A tryptophan on one of the target's helices sits at the heart of this binding site, with hydrophobic side chains and a glutamate close by. The target is a TIGR02444 family protein from Thioalkalivibrio, and the binder is a nanobody.

Target sequence: MPDTRATGDFWSFAETAWNDPALRERLMAWQDHHGADVIRVLFAAWHPGPLAADDLDRLHARARDWSTRATLRIRALRRRLHTPERHALYRALLELELRAEHLGALHLLQECPPPAAAAAPNRRPRADTIGERLARLEPGLPPDERTRGAAELAAIPDPD

Starting nanobody: EVQLLESGGGEVQPGGSLRLSCAASGYTSSYDVMSWYRQAPGKQREWVSTIGFSGSTLYAESVKGRFTISRDNAKNTLYLQMSSLRAEDTAVYYCARFLNFGGYGPDLNLEVWGQGTLVTVKP

Backbone model:
Amino acid sequence: MPDTRATGDFWSFAETAWNDPALRERLMAWQDHHGADVIRVLFAAWHPGPLAADDLDRLHARARDWSTRATLRIRALRRRLHTPERHALYRALLELELRAEHLGALHLLQECPPPAAAAAPNRRPRADTIGERLARLEPGLPPDERTRGAAELAAIPDPD
Amino acid sequence: EVQLLESGGGEVQPGGSLRLSCAASGYTSSYDVMSWYRQAPGKQREWVSTIGFSGSTLYAESVKGRFTISRDNAKNTLYLQMSSLRAEDTAVYYCARFLNFGGYGPDLNLEVWGQGTLVTVKP
């Protein structure tokens, strides 16, 4: 089980990204046009420790497994029920979909928890680290989009 | 179809306090991200404060320590408690709701804005 501090640190980062309109628009375009998973993108950008290729593969598999078993199925049902007669049910399914997305984030934290102690300073630019993580986690992203988005994600203030 | 209605604006002396409210009607979710923005005459709209679904709060540097954002999910209401007001806080204040990351749908805009409430801090 991920601890409360790690979970809160991730959500603070994600909410900061969502407050930036340019980042919000980019993440939504990535989701809509390239099939990117926004939670997975934000986790890759946030994670403070090293993530090896094997870690990235496990993160990808874990996120895909949950998404195909729960989140995407709830979304598909919700979209079929968008009628005036079923509006209350539509809203309940949207709430359930959001809960499923939040559980997906907890699964990622369980799979690759952040290190307990501060890591040694990383000499690489954060944008390069994020870009390499995204290349493996989100292979559908065009390279130019990935490079620009990684730079934008690296600019999110880190509340230390 | 969410609608946001701000209230609580008015005139106040420097150093005074006001509490703004933003009532939400229609669809809301405890996972929504809610924010306050403001626009002074002749200026671009600027971000003031955000409260996330986790309860975490964020503030612009210009208002830290003077403004407090909160919300009451049972009443579908967002608040901004403003203290130690200054002339530069004079603006129309808007609340905004942003849907959580994956929750798009044809009946909901990803961001929704209220019509604003005027705060005037006398010089």

Nothing here is measured: all structures and effects on binding are computed predictions. Residues are numbered sequentially along each chain, without an antibody numbering scheme.

That tryptophan is Trp18. At the start it lies against Phe101 of the binder's CDR3 loop, while CDR2 meets target Glu15 and CDR1 runs along the target helix from Arg91 to His102. Each variant is built on, and compared with, the best design so far.

The first variant has glutamine in place of Tyr27 in CDR1 and threonine in place of Leu58 in CDR2. The original residues rest on target Arg91 and Thr16, respectively. The result is a predicted loss, and no reliable bound arrangement emerges. Both replacements remove nonpolar surface, which may matter, but their effects cannot be separated.

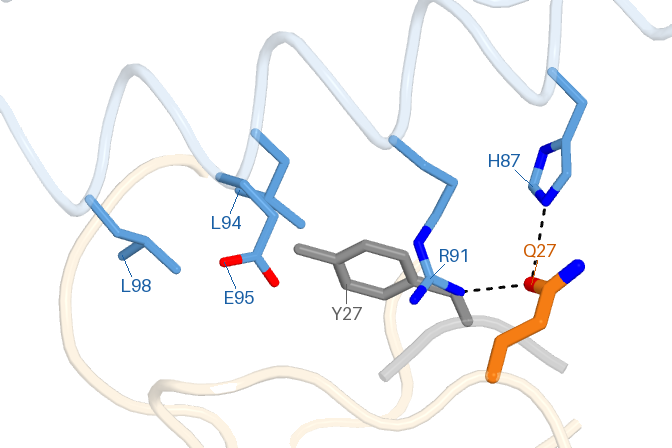
Glutamine (orange) in place of binder Tyr27 (gray), with target residues including Arg91, Leu94 and Glu95 in blue. Throughout, dashed lines are the polar contacts of just the one model drawn; the text goes by what most predictions agree on, which may be fewer bonds.

In CDR3, Asp107 touches target His82 and Tyr90 and hydrogen-bonds to the latter. With isoleucine in its place, the nanobody is expected to be a weaker binder. Its position on the target becomes uncertain, plausibly because a hydrocarbon side chain cannot keep that hydrogen bond.

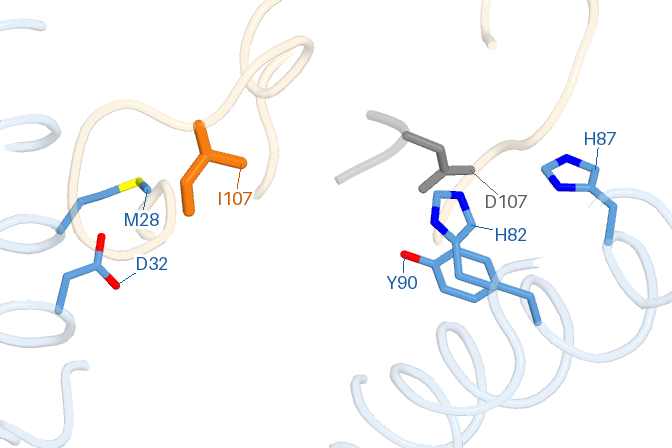
Isoleucine in place of binder Asp107, overlaid on the earlier pose near target His82 and Tyr90.

Next comes isoleucine in place of Val33, a CDR1 residue with no consistent target contact. This brings a predicted gain and becomes the best design so far. Ile33 reaches target Glu15 and Trp18, so one extra carbon probably closes a small gap while preserving valine's branched, nonpolar character.

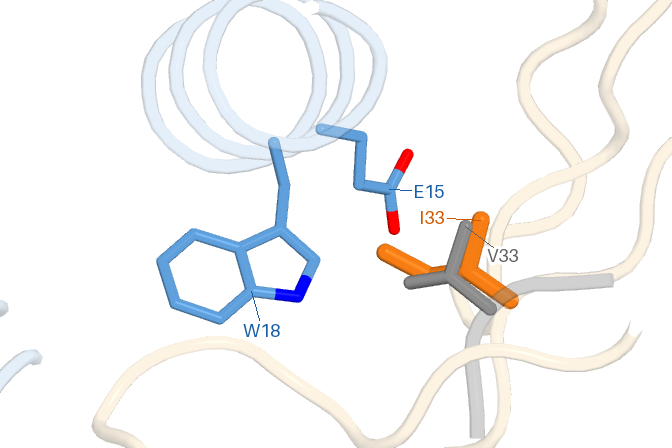
Isoleucine in place of binder Val33, beside target Glu15 and Trp18.

Arginine in place of the new Ile33 puts a charge where the binder meets target Glu15 and Trp18. The predicted loss is large, and isoleucine stays. No dependable complex is obtained. Although arginine could in principle pair with the glutamate, the space seems better suited to a compact hydrophobic group.

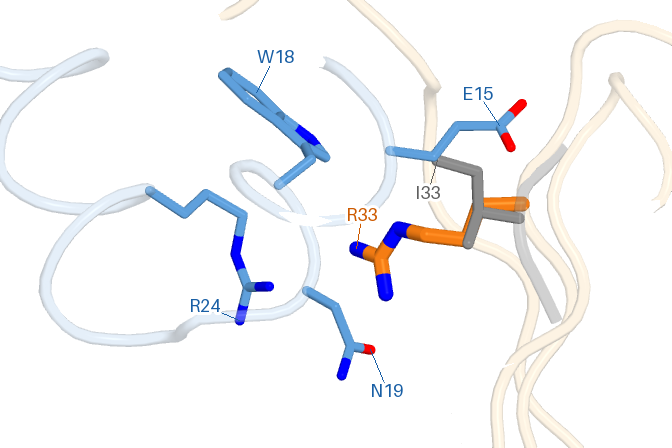
Arginine in place of binder Ile33, with target Glu15, Trp18, Asn19 and Arg24.

Phe53 in CDR2 lies against target Trp11, Glu15 and His102, and its backbone hydrogen-bonds to Glu15. A variant with valine in its place is expected to be a much weaker binder. Valine keeps the backbone bond and the His102 contact but no longer presses against Trp11 or Glu15. Hydrogen bonds also shift elsewhere, including a new one from binder Ser56 to target Glu15, yet apparently none makes up for the ring's broad surface.

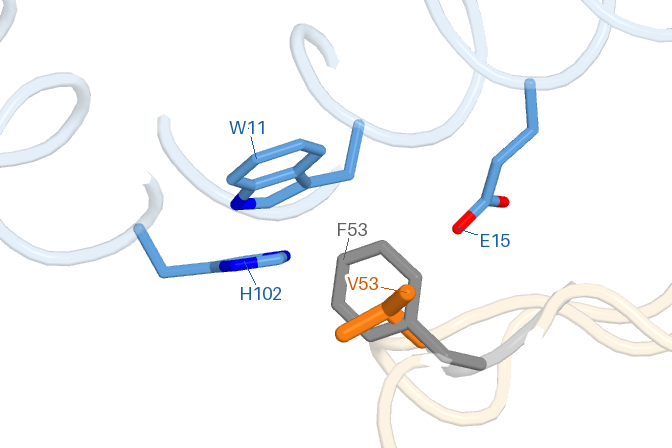
Valine in place of binder Phe53, among target Trp11, Glu15 and His102.

Another variant combines histidine in place of Gly52 in CDR2 with glutamine in place of Phe98 in CDR3. The glycine only grazes target Glu15, and the phenylalanine leans on target Arg24. Together they give a large predicted loss, with no trustworthy placement of the binder. Histidine may crowd a tight approach, or glutamine may give up useful packing, but neither can be blamed alone.

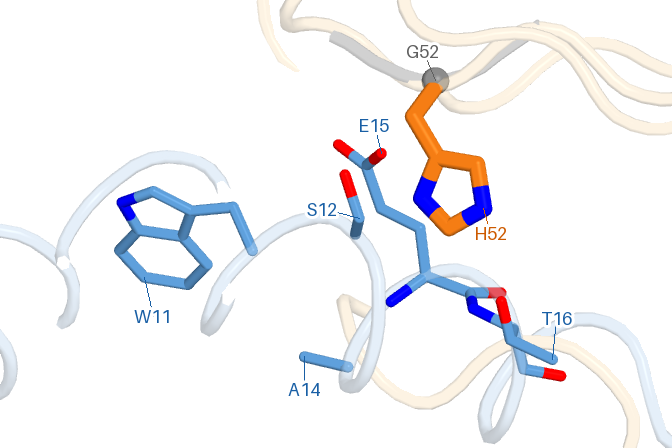
Histidine in place of binder Gly52, overlaid on the earlier pose near target Ser12, Glu15 and Thr16.

Within CDR3, proline goes in place of Leu99, whose backbone hydrogen-bonds to target Trp18, and serine in place of Gly105, which just brushes target Arg79. The pair yields a large predicted gain, and both are carried forward. Pro99 keeps the backbone bond and adds contact with target Met28, while Ser105 meets target Leu94. Elsewhere, binder Ser56 gains a hydrogen bond to target Glu15, and a few contacts lapse, including that of binder Ile33 with the same glutamate. Adding proline and removing glycine both restrict a backbone, so the loop may hold its bound shape more readily, though the credit cannot be divided.

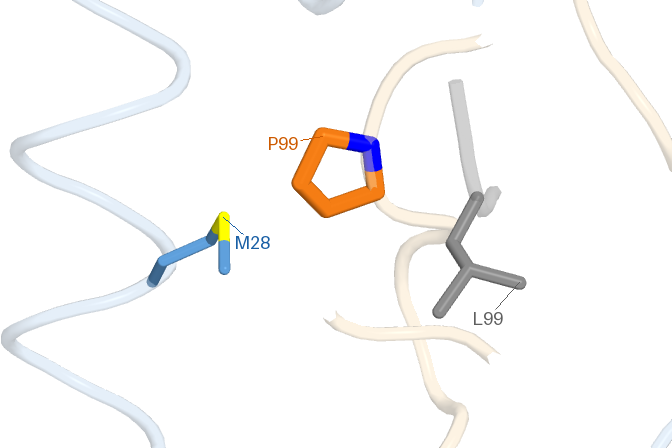
Proline in place of binder Leu99 beside target Met28, with the old binder overlaid on the new pose.

Tyr31 in CDR1 spans target Leu98, Arg99 and His102. Putting glutamine in its place causes a large predicted loss and leaves the binding geometry unresolved. A flat aromatic ring probably covers these neighbouring turns of helix in a way that a flexible amide cannot.

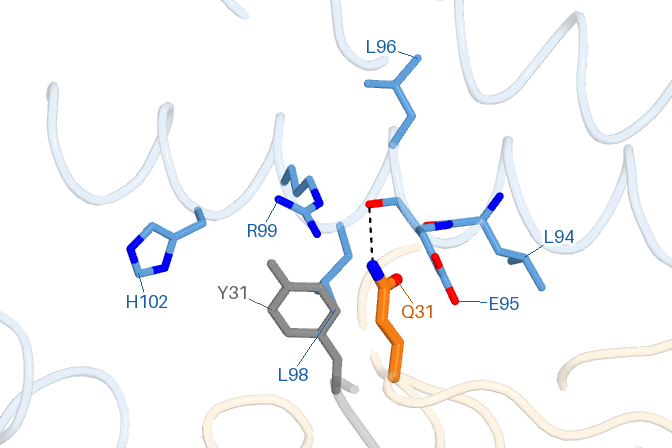
Glutamine in place of binder Tyr31, near target Glu95, Leu98, Arg99 and His102.

Asn100 in CDR3 makes only glancing contact with target Trp18 and Leu98. Arginine in its place leaves predicted binding about the same and is not kept. Arg100 settles against target Leu98, and binder Phe101 and Leu108 pick up target His102 and Tyr90, respectively. The flexible chain seems to be accommodated without net benefit.

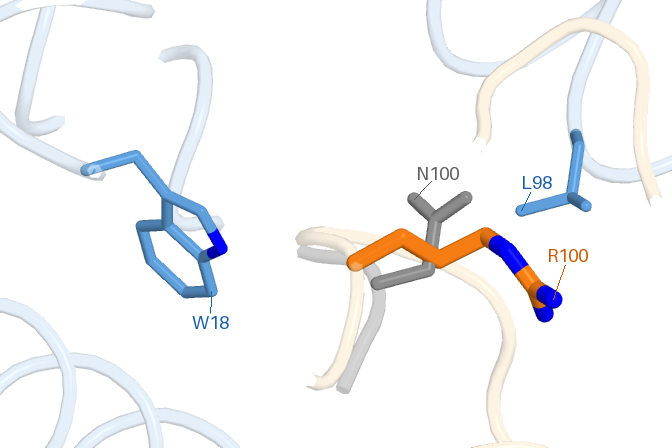
Arginine in place of binder Asn100, with target Trp18 and Leu98.

With tyrosine in place of the same lightly engaged Asn100, the design is expected to be a much weaker binder. Yet Tyr100 touches target Ile39, Leu98, Glu101 and His102, and hydrogen-bonds to that histidine. Meanwhile binder Ser30 loses its hydrogen bond to target Glu95, and binder Tyr104 trades target Arg75 for Met28. Unlike arginine, the rigid ring may win its contacts by displacing other parts of the interface.

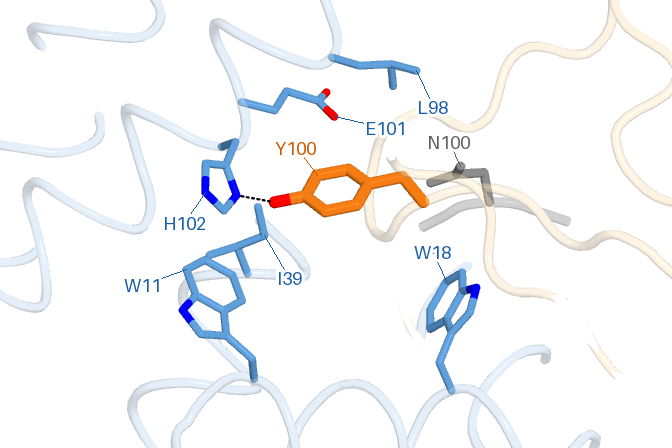
Tyrosine in place of binder Asn100, near target Ile39, Leu98, Glu101 and His102.

Ser54 in CDR2 sits against target Trp11 and hydrogen-bonds to Glu15 through both backbone and side chain. Asparagine in its place produces a large predicted loss. The complex cannot be modelled with confidence, but the longer amide likely fails to reproduce the small hydroxyl's close grip on the carboxylate.

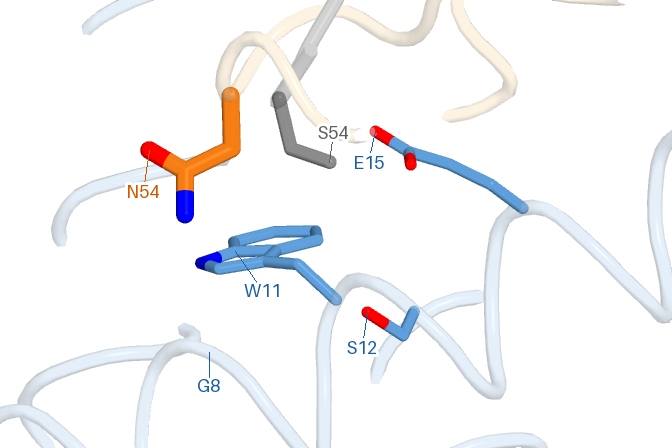
Asparagine in place of binder Ser54, near target Trp11, Ser12 and Glu15.

Tyrosine in place of Gly103 adds a ring where the CDR3 backbone hydrogen-bonds to target Gln31. A large predicted loss follows. Tyr103 lies against target Leu94, Leu98 and Glu101, and the bond to Gln31 is gone. The loop may need glycine's small size or backbone freedom to make that bond.

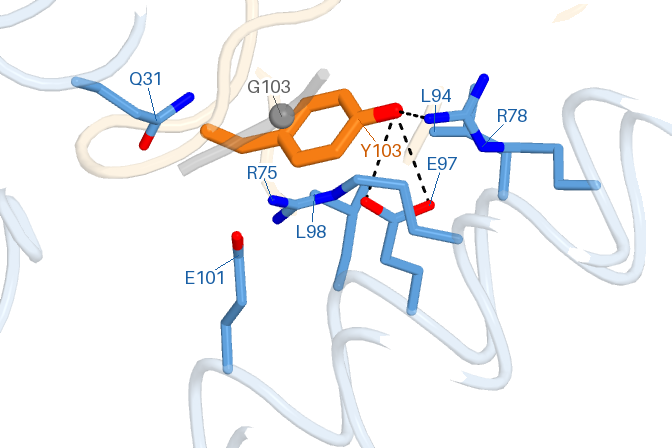
Tyrosine in place of binder Gly103, with target Gln31, Leu94, Leu98 and Glu101.

Its neighbour Tyr104 rests on target Gln31 and Arg75, with a backbone hydrogen bond to Arg78. Asparagine in its place makes no appreciable predicted difference, so tyrosine remains. Asn104 keeps only the backbone bond, suggesting that the ring contributes little despite its contacts.

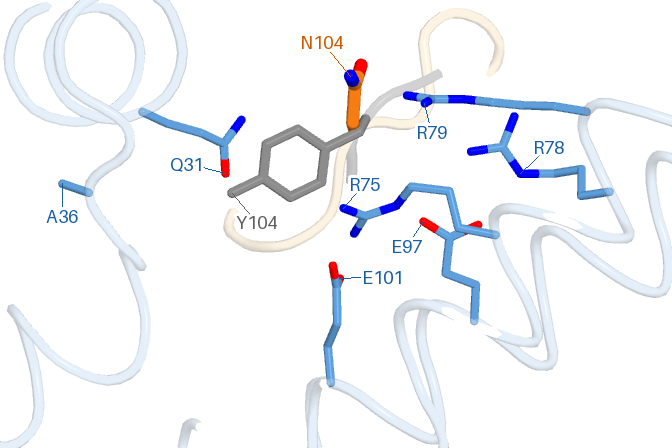
Asparagine in place of binder Tyr104, near target Gln31, Arg75 and Arg78.

Threonine in place of Ser54 adds a methyl group to the residue that touches target Trp11 and hydrogen-bonds to Glu15. This variant is expected to be a weaker binder. Thr54 retains those interactions and also presses against Glu15, so the contacts do not explain the loss. Given the asparagine result, tight space is one possibility.

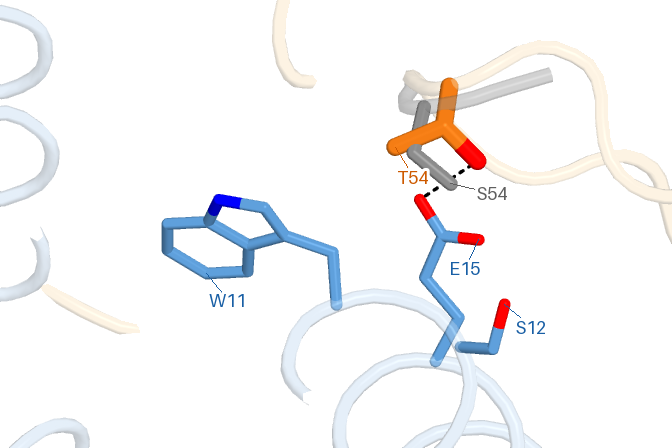
Threonine in place of binder Ser54, beside target Trp11, Ser12 and Glu15.

Phe101 in CDR3 nestles among target Trp11, Trp18, Val38 and Ile39. Tyrosine in its place gives a large predicted loss, and no convincing bound structure is found. The only addition is a hydroxyl, which probably finds neither room nor a hydrogen-bond partner in this hydrophobic pocket.

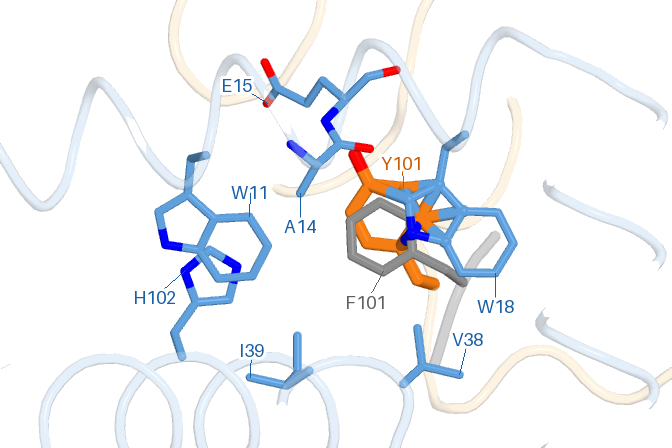
Tyrosine in place of binder Phe101, among target Trp11, Trp18, Val38 and Ile39.

Leucine in place of binder Phe98 changes the CDR3 side chain that leans on target Arg24. The variant is expected to be a stronger binder and becomes the best design so far. The leucine contacts target Trp18, while binder Pro99 takes up the contact with Arg24. A smaller, branched hydrophobic group may let this stretch of loop fit more closely around the tryptophan.

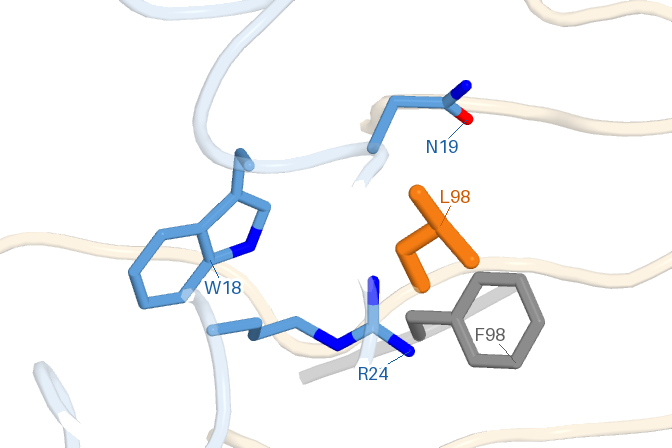
Leucine in place of binder Phe98, with target Trp18, Asn19 and Arg24.

Back in CDR2, tyrosine in place of Phe53 adds a hydroxyl to the ring lying against target Trp11, Glu15 and His102. The outcome is a large predicted loss. Tyr53 keeps Trp11, His102 and the backbone bond, but stops packing against Glu15. Binder Thr50 also loses its packing with target Asn19, and binder Ser56 its hydrogen bond to target Ser12. The hydroxyl may nudge CDR2 out of position, at a cost that new contacts elsewhere do not repay.

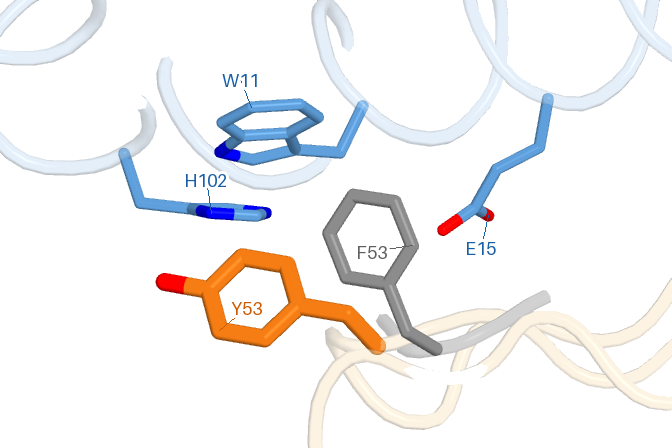
Tyrosine in place of binder Phe53, among target Trp11, Glu15 and His102.

Lysine in place of Gly103 puts a long, charged chain on the residue whose backbone bonds to target Gln31. This gives a predicted loss. Lys103 touches target Glu101 without forming a salt bridge, and both the Gln31 bond and the salt bridge from binder Glu111 to target Arg24 disappear. As with tyrosine, a side chain here seems to disturb how the loop sits.

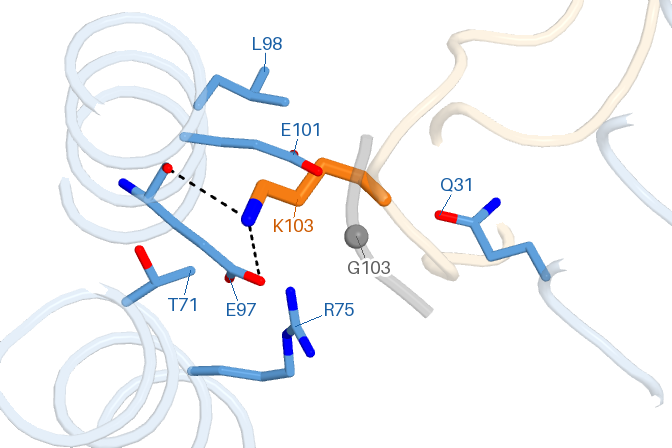
Lysine in place of binder Gly103, near target Gln31, Glu97 and Glu101.

The best design overall carries isoleucine in place of Val33, leucine in place of Phe98, proline in place of Leu99 and serine in place of Gly105. It is expected to be a much stronger binder than the starting nanobody, and its interface is modelled with confidence.

Its sequence: EVQLLESGGGEVQPGGSLRLSCAASGYTSSYDIMSWYRQAPGKQREWVSTIGFSGSTLYAESVKGRFTISRDNAKNTLYLQMSSLRAEDTAVYYCARLPNFGGYSPDLNLEVWGQGTLVTVKP

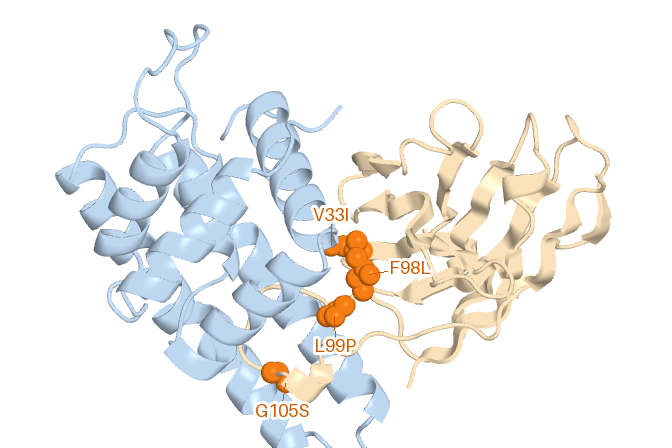
The whole final complex, with the target pale blue, the binder pale orange and the side chains that differ from the start as orange spheres.

Against this target, the predictions favor closely fitted hydrophobic side chains around Trp18: on the binder, isoleucine at 33, leucine at 98 and phenylalanine at 101. They also favor Pro99 and Ser105, taken as a pair. Binder Phe53 supplies a plain aromatic ring between target Trp11 and His102, and binder Tyr31 covers the helix bearing that histidine. Small residues are preferred at two binder positions, with Ser54 gripping target Glu15 and Gly103 offering its backbone to target Gln31. Binder Asp107 is worth keeping too. Polar contacts from binder Ser29 and Ser30 to target Glu95, Trp47 and Thr50 to target Asn19, and Glu111 to target Arg24 support the modelled interface, though no replacement tests them directly.

The predictions argue against a hydroxyl on the rings at binder positions 53 and 101, giving up the rings at 31 and 53, arginine at 33, tyrosine at 100, and added bulk at 54 or 103. They favor side chains that fit the available space and leave the main anchors in place over those that simply touch more of the target.